Fitting a nanobody to a TfoX N-terminal domain

The starting design was a 126-residue nanobody that sat mainly by its CDR2 and CDR3 loops against a TfoX N-terminal domain-containing protein from an unclassified Acidobacteriota bacterium. Nothing here was measured: the structures were computed, and the effect of each substitution was inferred from the predicted interface.

Target sequence: MRRKPRRTSRSLASSGGFETFVLDQLSDLGDVVARKMFGGVGLYCDGFFFGIIARDELYLKTDERTRAAFEAAGSSPFRPFPDRPGTMQYYRVPLDVLESAPELVRWARAAVEVAKRAK

Starting nanobody: QVQLQESGGGLVMTGGSLRLSCAVSGRTVSDLDMAWFRQAPGKEREFVSGMTAIAEYIYSADSVKDRFTISRDKTKNTVYLQMNSLKPEDTAVYYCAAREGNLSFFLEEPEDYDYWGQGTQVTVSS

Predicted structure:
């Protein structure tokens, strides 16, 4: 039976090339797999979900140990719906980190470790 | 075949607390989007709180967001609803619901859920 269409997170789409850029920057992390999820893109490394690409931003999984560095950089948590109070543990990567592949790999490796500990 | 079984309901005084449990069998709880709904007599089933599978996005209805907390325990394959500061308006049958995870962050529509428990009664008295 066909369901009534759900409200989609269509606003989570990114421009063409942004996903490619992020994956190129992360080439030294290892084999990163990108999948369409939530109306955006989910990122896996070694089977661990560690990141989200949405609206031309990259968000990385955090925990209580890693979150402070994101907050100190002025980052905010990912909000699938800007006007709603829902919460999740993924924080925006600042532009200067995103643009430096060695820095981005370091931050992303920490996010993969958070994902491993949460298992 | 996914099966959901709620427990933990009962009678409680205004201002009290209860913790509802939803035991999940047939699937690993962390692979499912999970939600709590409730239905008072003569009213439509309404969304209470939900959590997406892998991203763990949590959203709760405005009427409960400061009082109710959804969580899960992967070891026990169970989802919880911690209900604090209960009011008579919270009186309802509470249902646990599940759907395949990670297609949408929109958690509020009961039609999107494929698996439902039989419900547990919560009664909040004055």
């Amino acid at each position: 039976m066909r369901r009534k269409p759900r409200r989609t997170s269509r606003s989570l789409a990114s421009s063409g090339g942004f996903e490619t850029f992020v994956l190129d920057q992360l080439s030294d992390l290892g084999d990163v797999v990108a999948r369409k999820m939530f109306g955006g893109v989910g990122l896996y490394c070694d089977g661990f979900f560690f990141g989200i690409i949405a609206r031309d931003e990259l968000y990385l999984k955090t925990d209580e140990r890693t979150r402070a560095a994101f907050e100190a950089a002025g980052s905010s948590p990912f909000r699938p719906f800007p006007d709603r109070p829902g919460t999740m543990q993924y924080y925006r990567v600042p532009l200067d980190v995103l643009e430096s592949a060695p820095e981005l790999v370091r931050w992303a490796r920490a996010a993969v470790e958070v994902a491993k500990r949460a298992k | 075949q996914v099966q959901l079984q709620e427990s933990g309901g009962g009678l409680v005084m205004t201002g009290g607390s209860l913790r509802l449990s939803c035991a999940v069998s047939g699937r690993t709880v962390s692979d499912l989007d999970m939600a709590w709904f409730r239905q008072a007599p003569g009213k439509e089933r309404e969304f209470v709180s939900g959590m997406t599978a892998i991203a763990e996005y949590i959203y709760s209805a405005d009427s409960v967001k400061d009082r109710f907390t959804i969580s899960r325990d992967k070891t026990k394959n169970t989802v919880y609803l911690q209900m604090n500061s209960l009011k008579p308006e919270d009186t309802a049958v509470y249902y646990c619901a599940a759907r395949e995870g990670n297609l949408s962050f929109f958690l509020e529509e009961p039609e999107d859920y494929d698996y439902w428990g039989q419900g547990t009664q919560v009664t909040v008295s004055s």

Residues are numbered sequentially along each chain, without an antibody numbering scheme. In the nanobody's CDR3, F105 lay against a hydrophobic patch formed by the target's L12, F38, F78, P80, F81 and M88, while its acidic neighbors reached toward target arginines. In CDR2, I54 rested on the target's Y44 and F49, Y57 lay on its P80, G86 and M88, and I58 made a backbone hydrogen bond with its T87. Framework residue K74 hydrogen-bonded to the backbone of target A118. The starting design served as the first running best.

1. N102→G/F106→E was evaluated for its predicted effect on binding, and the call was favorable. In CDR3, N102 had leaned on the target's M37 and F38, whereas glycine made a backbone-to-backbone hydrogen bond with F38. F106 had touched target R7 and F81, whereas glutamate lay against R6 and formed a salt bridge with R84. Nanobody A55 also picked up target Y90. A flexible glycine may let the loop settle closer, and an acid suits an arginine-rich surface, but neither substitution can be credited alone. Both were carried forward.

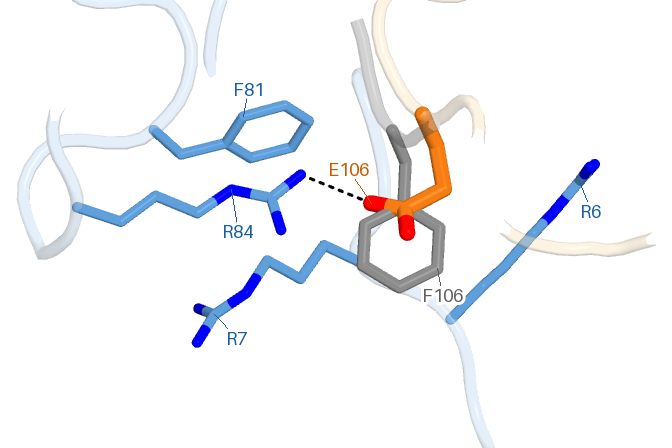
F106→E beside the target's R6, R7, F81 and R84, with the old side chain in gray, the new one in orange and target residues in blue. Dashes in these pictures mark polar contacts in a single prediction; the discussion ignores those that don't recur across predictions.

2. The verdict on I58→V/F105→N was sharply reduced predicted binding. The model could not place this design with confidence, so there were no new contacts to read. The bond from I58 to target T87 had used the backbone, which valine could in principle still supply. F105 seemed the likelier loss, since a small polar amide is a poor replacement for a ring surrounded by hydrophobic side chains. The running best stood.

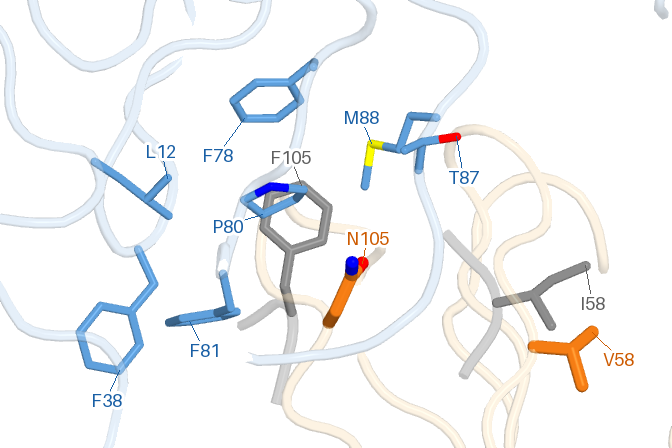
F105→N and I58→V with the target's L12, F38, F78, P80, F81, T87 and M88.

3. Applied to the running best, A55→L/E106→V was predicted to disfavor binding. In CDR2, leucine reached beyond target Y90 to F38, F49 and I52, although neighboring I54 lost its contact with F38. Valine at 106 touched target R7 and F81 but gave up the salt bridge with R84, which instead hydrogen-bonded to nanobody Y57. The extra hydrophobic contact may not have made up for the lost charge pair, or leucine may have crowded its neighbor. Neither substitution was kept.

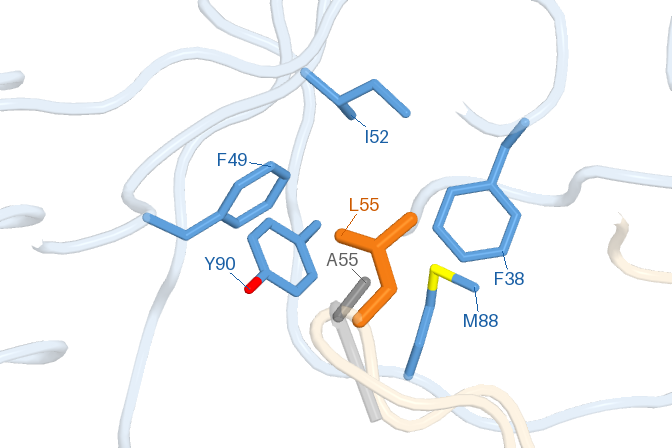
A55→L among the target's F38, F49, I52, M88 and Y90.

4. With A55→K/G102→F in this binder, predicted binding went down steeply. No reliable pose emerged. Alanine had sat against target Y90, near a hydrophobic surface where a lysine charge could be hard to accommodate. Phenylalanine added a bulky ring where glycine had brought the backbone up to target F38. Either could have caused the drop, and the running best was unchanged.

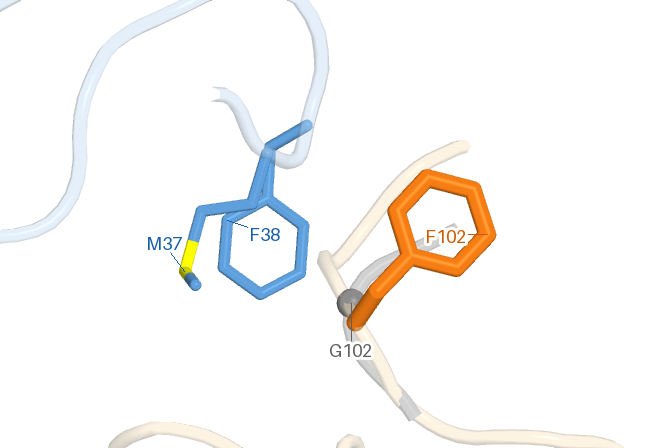
G102→F, laid onto the earlier design's pose, with the target's M37 and F38.

5. Modeling suggested that, upon Y57→R/G102→R, the binder lost much of its affinity for the target. Its position on the target became uncertain. Y57 had spread its ring across target P80, F81, G86 and M88, and G102 had bonded to the backbone of F38. Arginine offers a poor imitation of either residue, and added positive charge may be unwelcome near the target's own arginines. The pair was dropped.

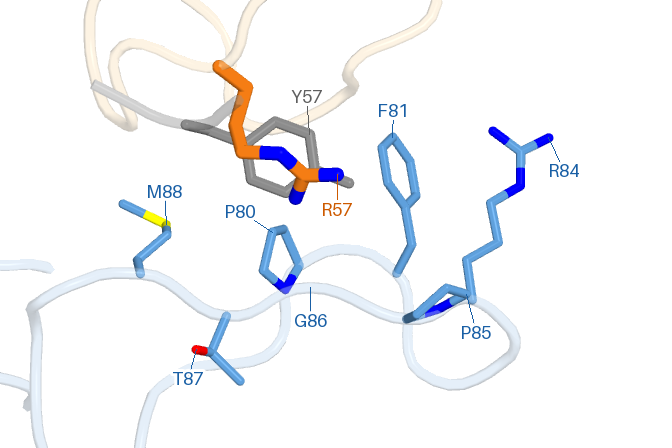
Y57→R with the target's P80, F81, R84, P85, G86, T87 and M88.

6. E56→D/G102→S was evaluated next, and the computed call on binding was unfavorable. In CDR2, the shorter aspartate preserved the salt bridge that E56 had made with target K61. Serine, however, lost the backbone bond to F38 and found no lasting contact. Nanobody L103 and F105 gained contact with target M37, and L103 with F49, while I54 lost F38 and A55 lost Y90. This reshuffling suggested that even modest substitutions could alter how the loops sat. The running best stayed.

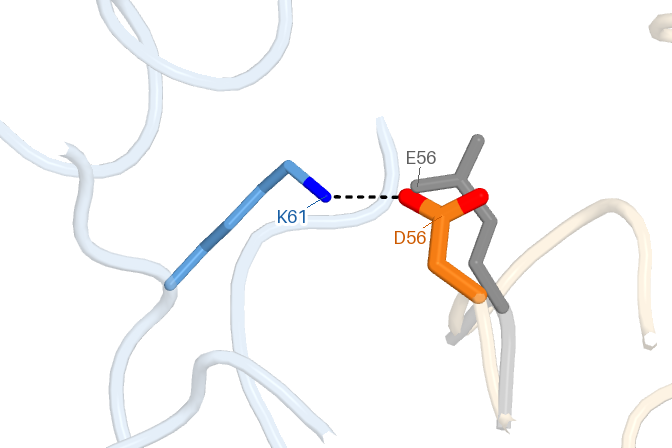
E56→D next to the target's K61.

7. The verdict on V29→I/I58→L was improved predicted binding. Position 29, in CDR1, had no steady contact with the target before or after, and leucine at 58 made the same backbone bond with target T87 as isoleucine had. The visible gain was next door, where nanobody Y59 came to rest on target P85. A subtle change in loop shape is possible, but the contacts did little to explain the result. This design became the running best.

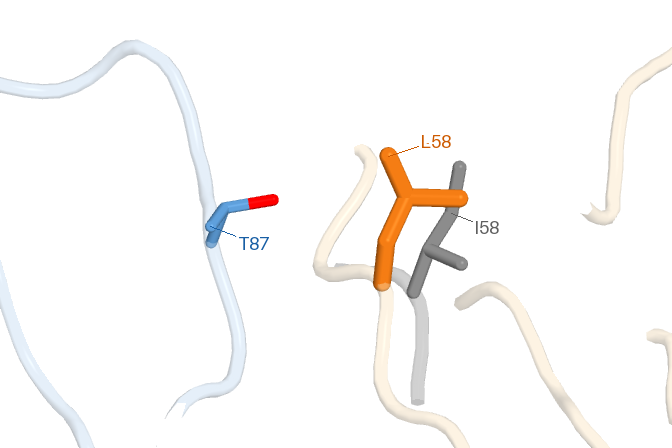
I58→L beside the target's T87.

8. Applied to the running best, L103→D/S104→F strongly disfavored binding in the model. Both CDR3 residues had only grazed the target, L103 at F38 and S104 at R6 and F38. Aspartate now formed a salt bridge with R6, touched M37 and bonded to the backbone of F38, while phenylalanine lay on R6. Elsewhere in the nanobody, though, G102 lost its bond to F38, D112 its salt bridge with R6, and Y59 its contact with R84. The attractive new contacts appeared to displace existing ones, and neither substitution was kept.

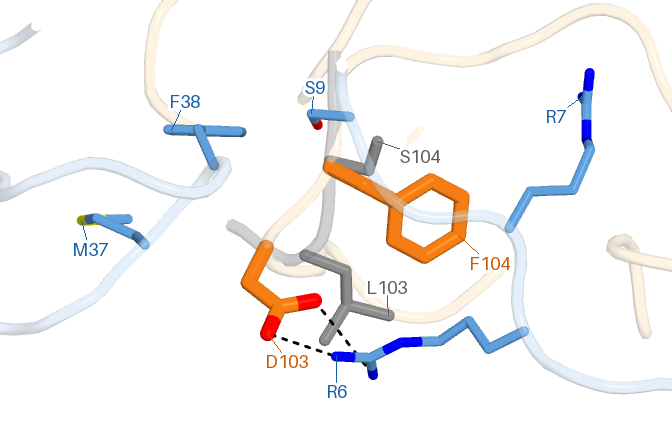
L103→D and S104→F with the target's R6, R7, S9, M37 and F38.

9. When S104→P/E106→G was made in this binder, expected binding fell a long way. The prediction gave no trustworthy placement. S104 had been only lightly engaged, and E106 in the running best lay against target F81. Proline restricts the backbone and glycine loosens it, so together they may have disturbed the loop on both sides of F105 and its hydrophobic patch. The running best held.

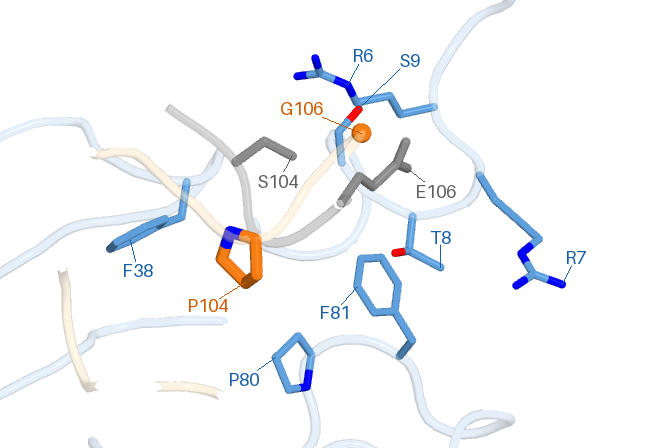
E106→G and S104→P, laid onto the earlier design's pose, with the target's R6, R7, T8, S9, F38, P80 and F81.

10. Modeling suggested that, upon E56→Y/L58→H, the binder lost affinity for the target. Tyrosine could not replace the salt bridge with target K61 and made no consistent contact of its own. Histidine merely brushed target G86, and the backbone bond with T87 was gone. CDR2 had thus lost both a charge pair and a hydrogen bond, a plausible explanation that did not say which mattered more. The design was set aside.

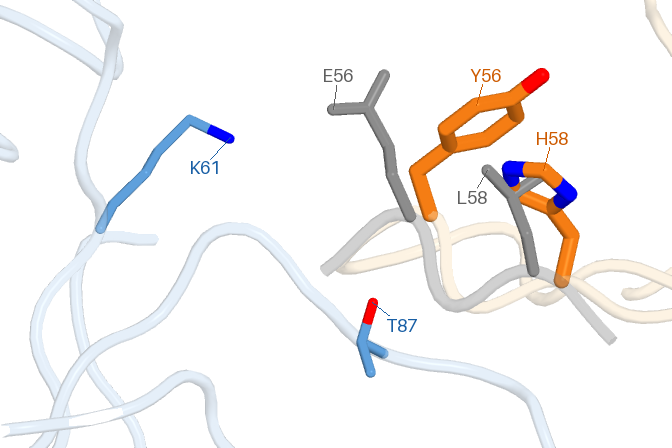
L58→H and E56→Y with the target's K61 and T87.

11. Y57→S/S104→G was evaluated for its effect on predicted binding, and the call was strongly unfavorable. The complex could not be modeled with confidence. Serine is far too small to cover the surface that Y57 had occupied on target P80, F81, G86 and M88. Glycine at 104 removed little direct contact but may have made CDR3 less orderly. Neither was carried forward.

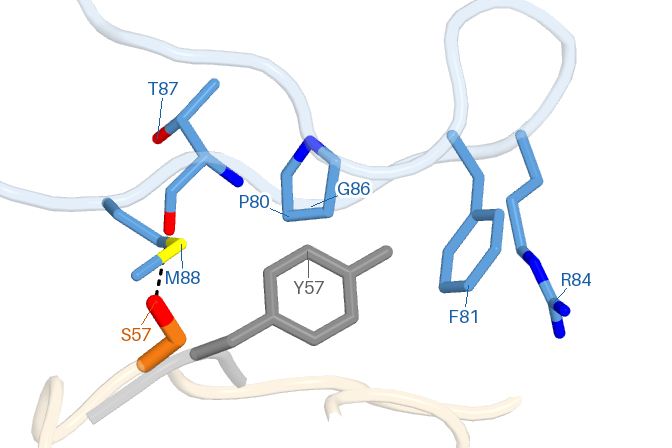
Y57→S with the target's P80, F81, R84, G86, T87 and M88.

12. The verdict on E56→K/S104→H was greatly reduced binding in the prediction. Here too the pose was unresolved. Lysine put a positive charge where glutamate had paired with target K61, probably turning attraction into repulsion. Histidine brought a ring to the spot where a small serine had skimmed target R6 and F38, and may have contributed. The running best remained in place.

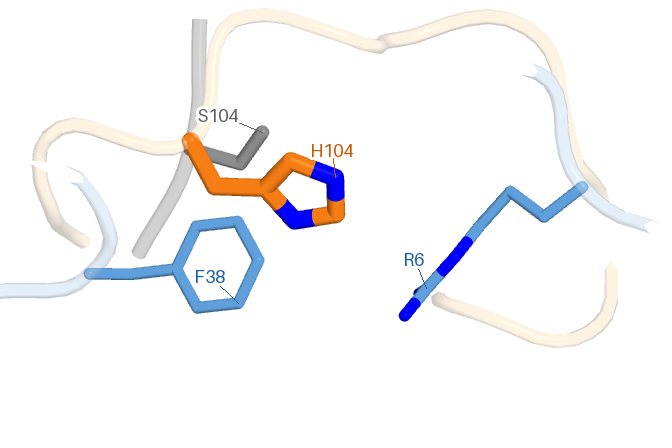
S104→H near the target's R6 and F38.

13. Applied to the running best, I54→P/F105→Y was predicted to favor binding. Proline kept the contacts isoleucine had made with target M37, F38 and F49, and tyrosine occupied the same hydrophobic patch as phenylalanine. The gains came elsewhere: nanobody T52 met target F38, E56 added a hydrogen bond to Y90, and K74 lay against K119. Proline may have steadied CDR2 in a useful shape while tyrosine preserved the aromatic fit, though their effects were not separated. Both entered the running best.

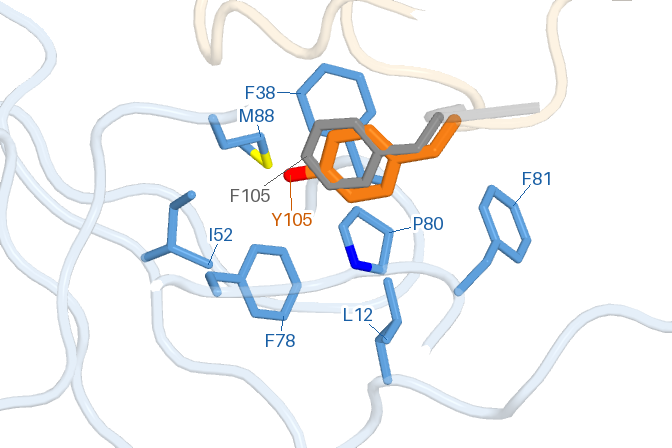
F105→Y among the target's L12, F38, I52, F78, P80, F81 and M88.

14. With A53→F/Y105→V, the binder's computed affinity went down heavily. In CDR2, A53 had just reached target F38, and the larger phenylalanine found no stable contact. Valine at 105 still touched target F38, P80 and F81 but fell short of L12, F78 and M88. The recently gained T52 contact and E56 hydrogen bond also disappeared. Hydrophobicity alone seemed insufficient at 105 without the reach of a ring, although A53→F may share the blame. The running best was retained.

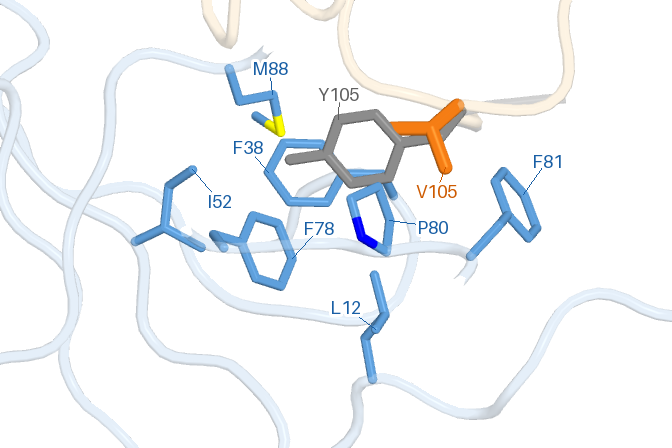
Y105→V with the target's L12, F38, I52, F78, P80, F81 and M88.

15. Modeling suggested that, upon Y57→F/G102→N, the binder lost a great deal of affinity. The pose shifted. Phenylalanine kept target P80 and F81 but exchanged G86 and M88 for T87. Asparagine retained the backbone bond with F38 and also pressed against that residue. Nanobody L103 gained target M37, G39 and G40, while T52, P54 and A55 all lost F38. The backbone bond was therefore possible without glycine, but the added side chain or the missing tyrosine hydroxyl may have eased CDR2 away from F38. Neither substitution was kept.

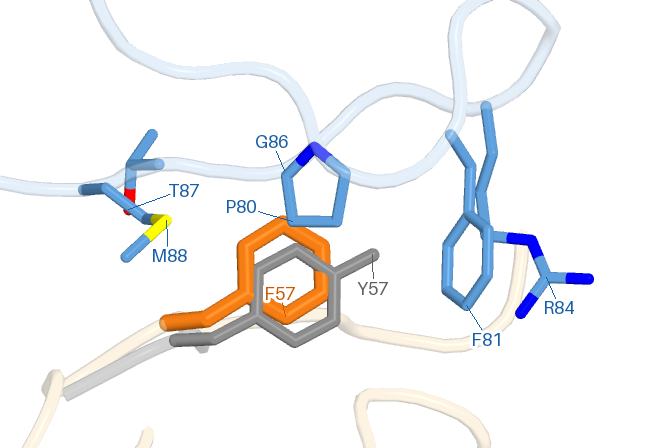
Y57→F with the target's P80, F81, R84, G86, T87 and M88.

The best design overall was design 13, carrying V29→I/I54→P/I58→L/N102→G/F105→Y/F106→E. Its interface was modeled with confidence, and its predicted binding was far better than that of the starting design.

Final nanobody: QVQLQESGGGLVMTGGSLRLSCAVSGRTISDLDMAWFRQAPGKEREFVSGMTAPAEYLYSADSVKDRFTISRDKTKNTVYLQMNSLKPEDTAVYYCAAREGGLSYELEEPEDYDYWGQGTQVTVSS

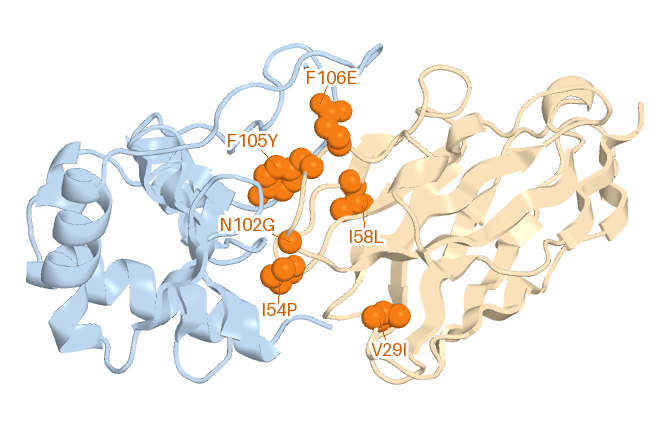
The whole final complex, with the target in pale blue, the nanobody in pale orange and side chains that differ from the start as orange spheres.

What did this target want? The predictions favored an aromatic ring at nanobody position 105, spanning target L12, F38, F78, P80, F81 and M88, and tyrosine at 57, covering P80, F81, G86 and M88. Around target F38 they favored compact residues: T52, P54 and A55 from CDR2, and G102 with its backbone bond from CDR3. Leucine at 58 held the backbone link to target T87, with Y59 resting on R84, P85 and G86. Acids suited the basic residues, with E56 pairing with target K61, E106 with R84 and E108 with R7.

The predictions went against designs that shrank the rings at 57 or 105, enlarged 53, 55 or 102, replaced S104, or put positive charge at 55, 56, 57 or 102. Because substitutions always came in pairs, these preferences remain inferences for any single position. Overall, the models favored keeping both loops seated around target F38 over adding new contacts at the expense of that fit.